# Fitting a nanobody to the helical face of a DnaA domain

Exposed aromatic rings surrounded by polar and charged groups pose an awkward chemical problem: a binder has to cover the rings without stranding their neighbours away from water or hydrogen-bond partners. A nanobody faced such a site on a DnaA N-terminal domain-containing protein from an unclassified Methylobacterium. All structures and binding effects here were computed, not measured, and could be mistaken.

Target sequence: MHVDESVSGGGGSGGGNGSTEAAAAWGRVKRRLRAELGEDVFASWFARLELDCVVGGTARLTVPTRFLKSWIESHYLDRVLNTFKAEVEEIGRIEVGVRGTTAPVRPTRSRRHASLTLS

Starting nanobody: DVQLVESGGGLVQPGGSLRLSCAYSGSISGDYSFDWYRQAPGKERELVAGIMVLRDISADSTNYADSVKGRFTISRDSAKNTVYLQMNSLKPEDTAVYYCNALIDVDDEVYSYWGQGTQVTVSS

Backbone model:
Amino acid sequence: MHVDESVSGGGGSGGGNGSTEAAAAWGRVKRRLRAELGEDVFASWFARLELDCVVGGTARLTVPTRFLKSWIESHYLDRVLNTFKAEVEEIGRIEVGVRGTTAPVRPTRSRRHASLTLS
Amino acid sequence: DVQLVESGGGLVQPGGSLRLSCAYSGSISGDYSFDWYRQAPGKERELVAGIMVLRDISADSTNYADSVKGRFTISRDSAKNTVYLQMNSLKPEDTAVYYCNALIDVDDEVYSYWGQGTQVTVSS
């Protein structure tokens, strides 16, 4: 049985409010990014970005499509990371996954979708 | 397979204007974006402006780097298969090679395409 019980919110009883704190911090991050990026960007696609979990200094976010994953990884990853670090100091990495897909491969490889062939 | 060709670069005085074009071949039926990047000598490539089109949302989403907001405008004309960057109030700091980049979703696969670039020089 390969039910990856992605432990949706599984940290509720563990280390005292970890998931609650992360959710509150994510709310503050979204408010900052909404103000910074503008309502049009936020309402169009950024609002579709959801926090899945925070484990070991990594915040895992999810989006509904592979296109949005590629877009965010190419253009916004550093901004999201820096904003999240301002709210939760121990966050050192952002990972983006795709919701509702049977993506066959781990996305641990380098992101090559916006490969630049110019040197 | 999509090919991108940038045009419209050149030499312009400070305060002047240029309009860059990114013409693309083929048709795009899925989600896509077109971005303008620029790279000045000795600097990292930076995003200048982007336009993103999601098939389930009728309005285009545009974004701009802070350094160009209010001066540059990205737009598209799908009938002509072209994305434009209108650059007004140009400054010497805008001098760079400008690149068009497309990200295109085809059957849940994402493809990236780059043009060869067009030089913009802002100098008195």

Numbering runs sequentially along each chain rather than following an antibody scheme. Each step was made on the best design so far, called the reference, and compared with it.

## The loops around target Phe67 and Trp71

Step 1, p.Leu54Arg, replaced a CDR2 leucine that rested against the target's Phe67 and Leu68. The predicted loss was large, and the starting design remained the reference. The variant could not be placed reliably, perhaps because a charged group was poorly suited to these nonpolar neighbours.

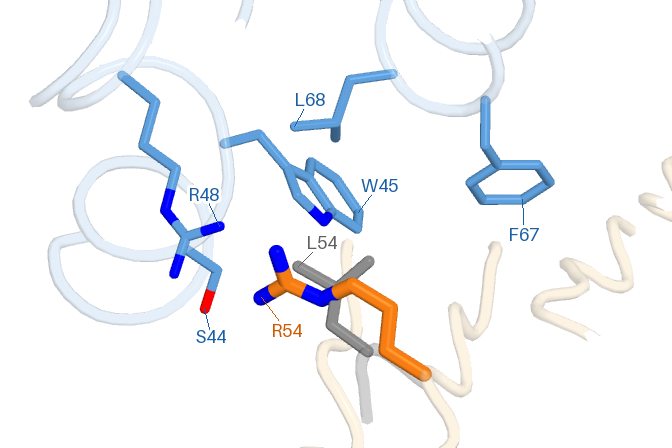
The p.Leu54Arg replacement, with the old side chain in gray, the new one in orange, and target residues including Phe67 and Leu68 in blue. Throughout, dashed lines are the polar contacts of just the one model drawn; a bond that most other predictions lack is treated as absent in the text.

In step 2, p.Asp105Leu changed a CDR3 aspartate that lay against target Phe67. The modelled interaction got weaker, and the replacement was dropped. Leu105 made no lasting contact, and as the nanobody shifted, its Ser33 left target Trp71, although other contacts formed. Extra hydrophobicity beside a ring did not guarantee packing.

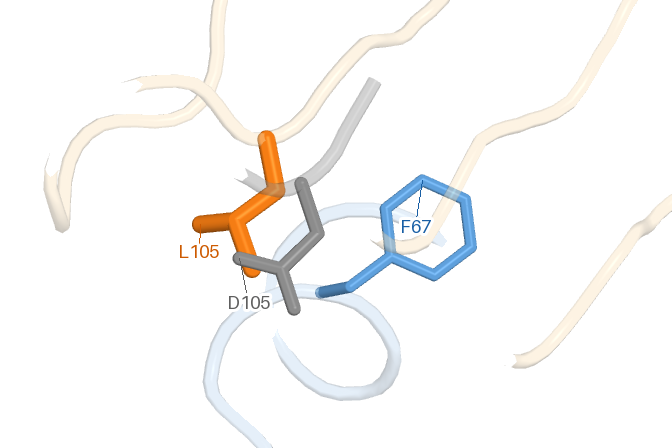
The p.Asp105Leu replacement beside target Phe67.

Step 3 introduced p.Ser33Thr in CDR1, where serine touched target Trp71. This was predicted to impair binding, so serine stayed. No dependable arrangement emerged for the complex; threonine's extra methyl group may have crowded a tight spot.

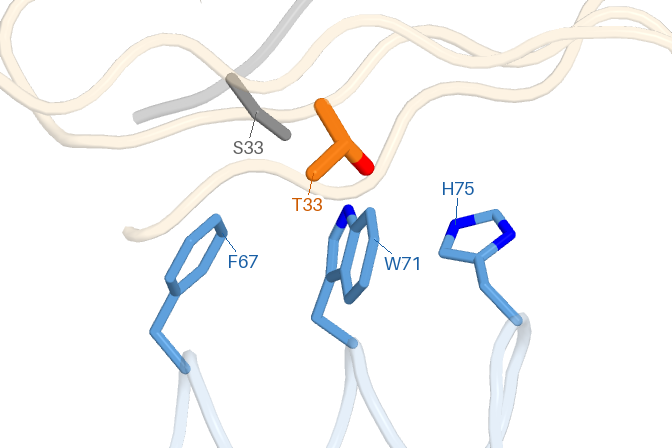
The p.Ser33Thr replacement with target Phe67, Trp71 and His75.

## The base of CDR3 and the aromatic patch

Step 4, p.Ser112Ala, altered a CDR3 serine with no persistent target partner. Predicted binding was essentially unchanged, and the reference stood. In a shifted pose, the Ala112 backbone hydrogen-bonded to the backbones of target Arg109 and Arg111, but these new bonds brought no evident benefit.

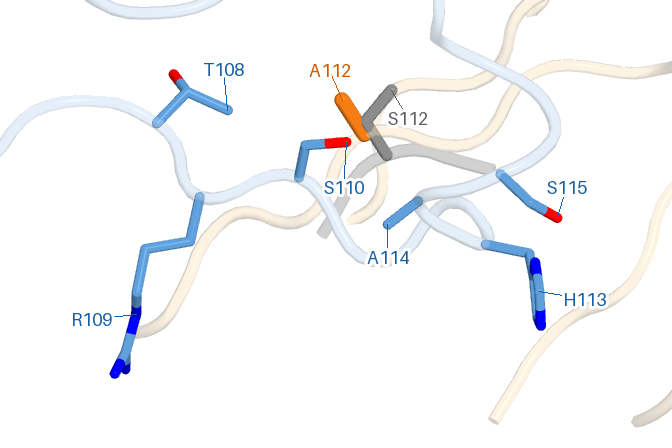
The p.Ser112Ala replacement near target Arg109, Ser110 and His113.

Step 5 made p.Met52Arg in CDR2, where methionine nestled among target Trp45, Phe67, Leu68 and Trp71. The modelled interface deteriorated sharply, and methionine was retained. The variant had no trustworthy pose. Both side chains are long and flexible, but burying arginine's charge in this hydrophobic cluster would probably be costly.

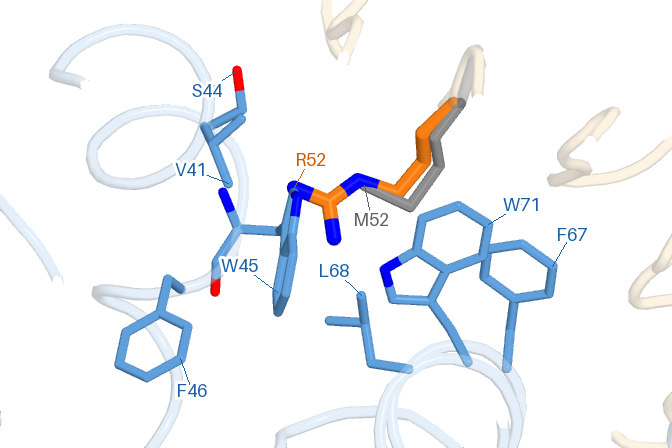
The p.Met52Arg variant laid onto the earlier pose, among target Trp45, Phe67, Leu68 and Trp71.

## CDR1 and CDR3 along the target's Arg66 to His75 helix

In step 6, p.Asp31Glu lengthened a CDR1 side chain that leaned on target Phe67. The result was a predicted loss, and it was not carried forward. The binding geometry became uncertain. Since the charge was preserved, the extra length was a plausible cause.

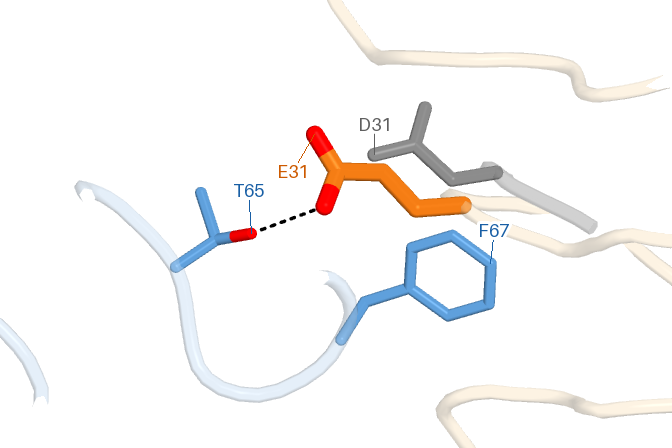
The p.Asp31Glu replacement beside target Thr65 and Phe67.

Step 7, p.Val110Thr, changed a CDR3 valine in contact with target Arg66, Phe67 and Ser70. The variant was predicted to bind worse and was set aside. Threonine only grazed those residues, and the shifted pose brought nanobody Lys69 near the likewise positive target Arg79. Trading a methyl group for a hydroxyl probably loosened nonpolar packing.

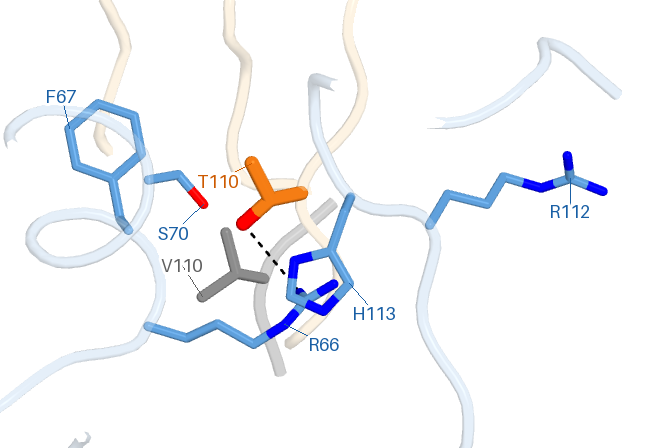
The p.Val110Thr replacement with target Arg66, Phe67 and Ser70.

Step 8 brought p.Tyr32Ser to CDR1, where tyrosine just brushed target Phe67. The modelled interaction held about level, leaving the reference in place. Serine's contact was equally faint, while a shift let nanobody Ser61 hydrogen-bond to target Ser44 and nanobody Asn63 meet target Trp71. The tyrosine ring apparently contributed little.

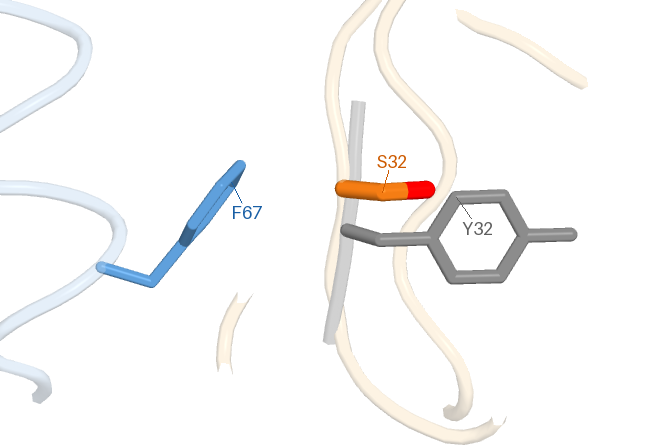
The p.Tyr32Ser replacement near target Phe67.

Step 9, p.Asp31Tyr, returned to the CDR1 aspartate lying against target Phe67. A large predicted loss followed, and aspartate stayed. The complex could not be modelled with confidence. Taken with the glutamate result, this suggested that position 31 had little room for a bigger side chain, charged or aromatic.

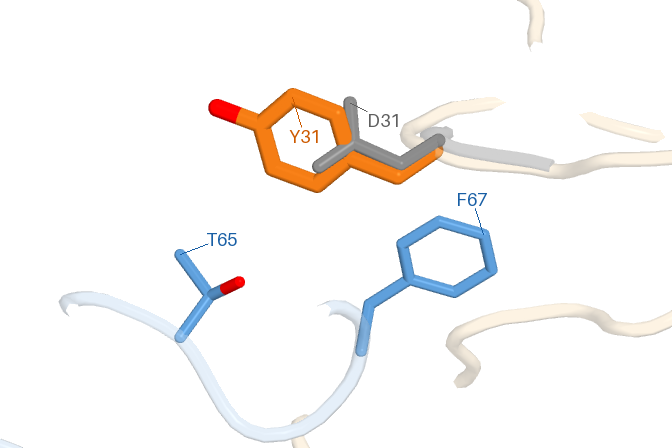
The p.Asp31Tyr variant laid onto the earlier pose, beside target Thr65 and Phe67.

In step 10, p.Asp35Glu extended a CDR1 aspartate that both touched and hydrogen-bonded to target His75. The modelled interaction weakened, and the replacement was discarded. No reliable pose was available to inspect, but the longer side chain may have carried the carboxylate beyond its hydrogen-bonding position.

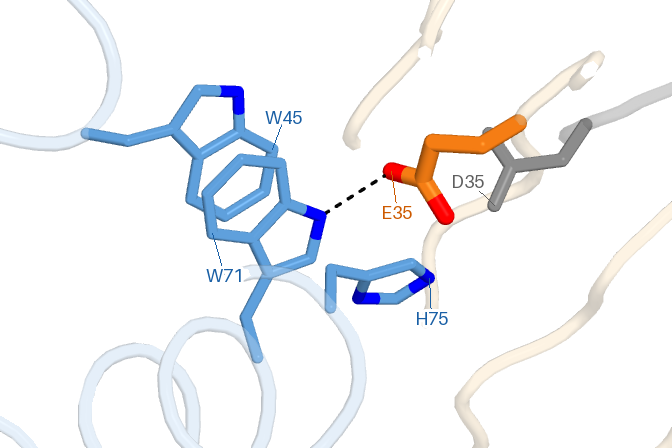
The p.Asp35Glu replacement with target Trp45, Trp71 and His75.

## CDR2 beside target Ser44

Step 11, p.Ile57Tyr, replaced a CDR2 isoleucine that sat against target Ser44 and Arg48. It was predicted to improve binding, and the variant became the reference. Tyr57 lay against target Ala43 and Ser44, whose small side chains may have offered room for a flat ring.

The nanobody also shifted. Its Asn63 gained a hydrogen bond to target His75 and contact with target Tyr76, and its Glu109 formed a salt bridge with target Arg66, while its Val110 left target Ser70. The benefit may therefore have been spread across the interface.

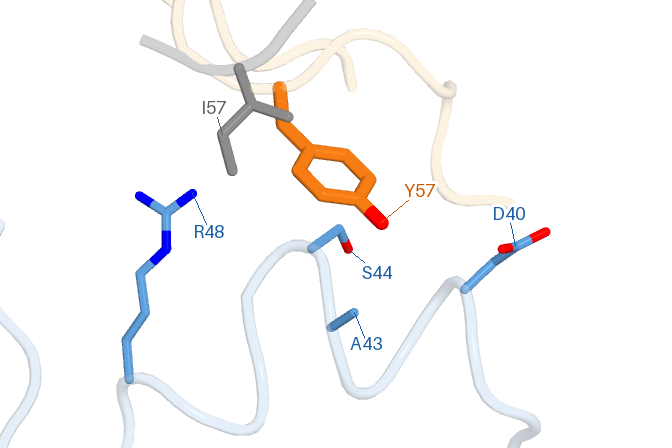
The p.Ile57Tyr replacement with target Asp40, Ala43, Ser44 and Arg48.

## CDR3 at the rim of the aromatic patch

Step 12 made p.Leu103Arg. This CDR3 leucine had met target Trp71 in the starting design, but in the current reference it only skimmed target Phe67, Ser70 and Ser74. The modelled interface improved, and Arg103 joined Tyr57 in the reference. Arginine hydrogen-bonded to target Ser74, and in the adjusted pose nanobody Asp108 gained a hydrogen bond to the backbone of target Arg66. A long polar side chain could apparently use a hydroxyl partner that leucine could not.

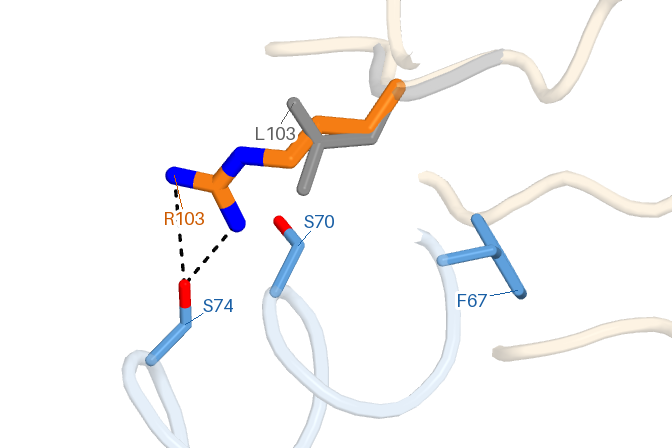
The p.Leu103Arg replacement, with the old binder laid onto the new pose, beside target Phe67, Ser70 and Ser74.

In step 13, p.Asp105Met revisited the CDR3 aspartate touching target Phe67. There was no clear predicted gain or loss, so aspartate remained. Methionine kept the ring contact, and nanobody Leu54 gained contact with target Leu68, but nanobody Asp108 lost its packing against target Arg66 and its hydrogen bond to that residue's backbone. These changes may have cancelled out.

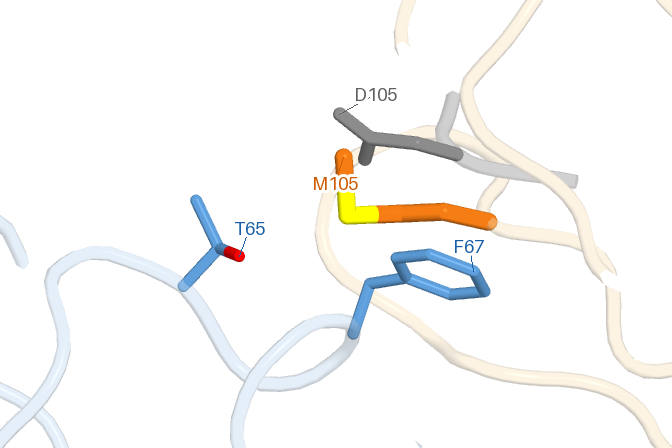
The p.Asp105Met replacement beside target Thr65 and Phe67.

Step 14 combined p.Asp105Ile + p.Asp108Gln + p.Val110Trp in CDR3. Beforehand, Asp105 touched target Phe67, Asp108 lay against target Arg66 and hydrogen-bonded to its backbone, and Val110 contacted both target residues. The combination was predicted to bind far worse, and none of it was kept.

Ile105 still met target Phe67, Gln108 had no stable partner, and Trp110 rested on target Arg66 and Ser70, no longer on Phe67. The lost hydrogen bond or tryptophan's bulk could have mattered, but no single replacement could be blamed.

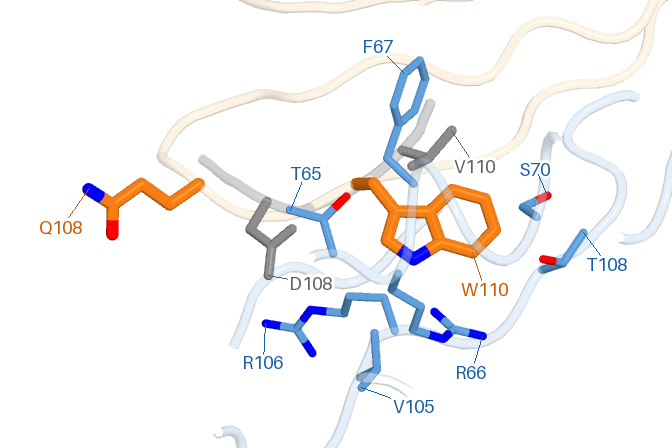
The p.Asp108Gln and p.Val110Trp replacements near target Arg66, Phe67 and Ser70.

## CDR1 and CDR2, from edge to centre

Step 15 combined p.Gly26Ser + p.Gly30Met + p.Ala59Thr. Neither the CDR1 glycines nor the CDR2 alanine had any sustained contact with the target. The modelled interaction got stronger, and all three replacements entered the reference.

Thr59 settled against target Asp40, while Ser26 and Met30 lightly brushed target Leu118 and Leu116, respectively. As the pose moved, nanobody Leu54 reached target Ser44 and nanobody Tyr57 left target Ala43. A wider contact surface may have helped, as may stiffer loops with fewer glycines, but the individual contributions were not separated.

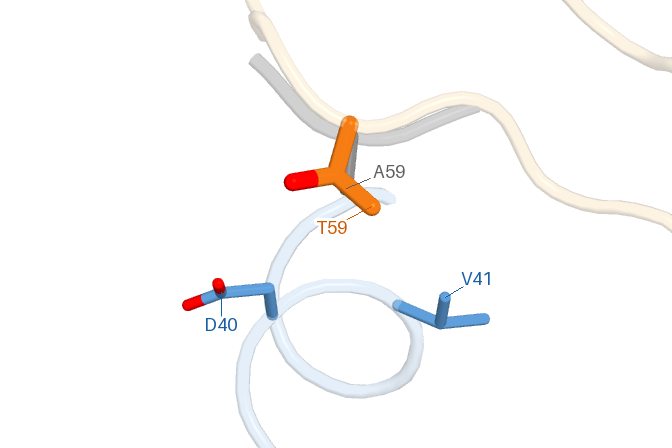
The p.Ala59Thr replacement, with the old binder laid onto the new pose, beside target Asp40 and Val41.

Step 16 applied p.Met52Arg to this reference, whose methionine still sat among target Trp45, Phe67, Leu68 and Trp71. It was predicted to impair binding severely and was rejected. Once more no credible pose emerged, suggesting that the gains elsewhere could not offset a charge in the hydrophobic centre.

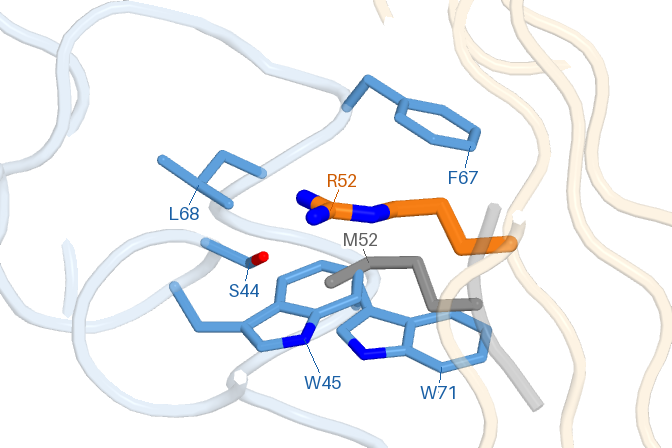
The p.Met52Arg replacement with target Ser44, Trp45, Phe67, Leu68 and Trp71.

## The interface as a whole

The best design came from step 15 and carried p.Gly26Ser + p.Gly30Met + p.Ile57Tyr + p.Ala59Thr + p.Leu103Arg. It was predicted to bind far better than the starting nanobody, and its interface was modelled with confidence.

Final nanobody: DVQLVESGGGLVQPGGSLRLSCAYSSSISMDYSFDWYRQAPGKERELVAGIMVLRDYSTDSTNYADSVKGRFTISRDSAKNTVYLQMNSLKPEDTAVYYCNARIDVDDEVYSYWGQGTQVTVSS

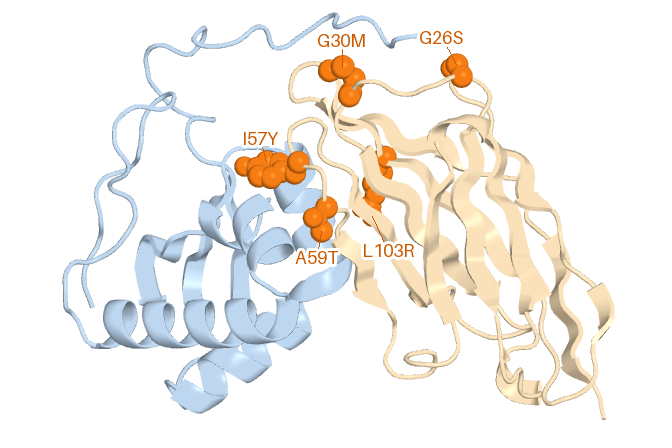
The final complex, with the target in pale blue, the nanobody in pale orange, and side chains that differ from the start as orange spheres.

For this target, the predictions favored a nonpolar centre: nanobody Met52 among target Trp45, Phe67, Leu68 and Trp71, with nanobody Leu54 and Val110 also covering Phe67. Nearby they favored short side chains, with nanobody Asp31 and Ser33 against the aromatic rings and Asp35 hydrogen-bonded to target His75.

Around that centre, they favored added surface and polar groups with partners. Nanobody Tyr57 covered target Ser44, and Thr59, tested only in combination, reached target Asp40. In the final model, nanobody Arg103 hydrogen-bonded to target Ser70 and Ser74, while the acidic Asp108 and Glu109 of CDR3 engaged target Arg66. The framework contributed hydrogen bonds too, from Ser61 to target Trp45 and from Asn63 to target His75 and Arg79.

The predictions argued against arginine at nanobody positions 52 and 54, larger side chains at 31, 33 and 35, threonine at 110, and assuming that a more hydrophobic residue at 105 would help. They favored arginine where it could reach polar partners at the rim, and nonpolar side chains over the aromatic centre.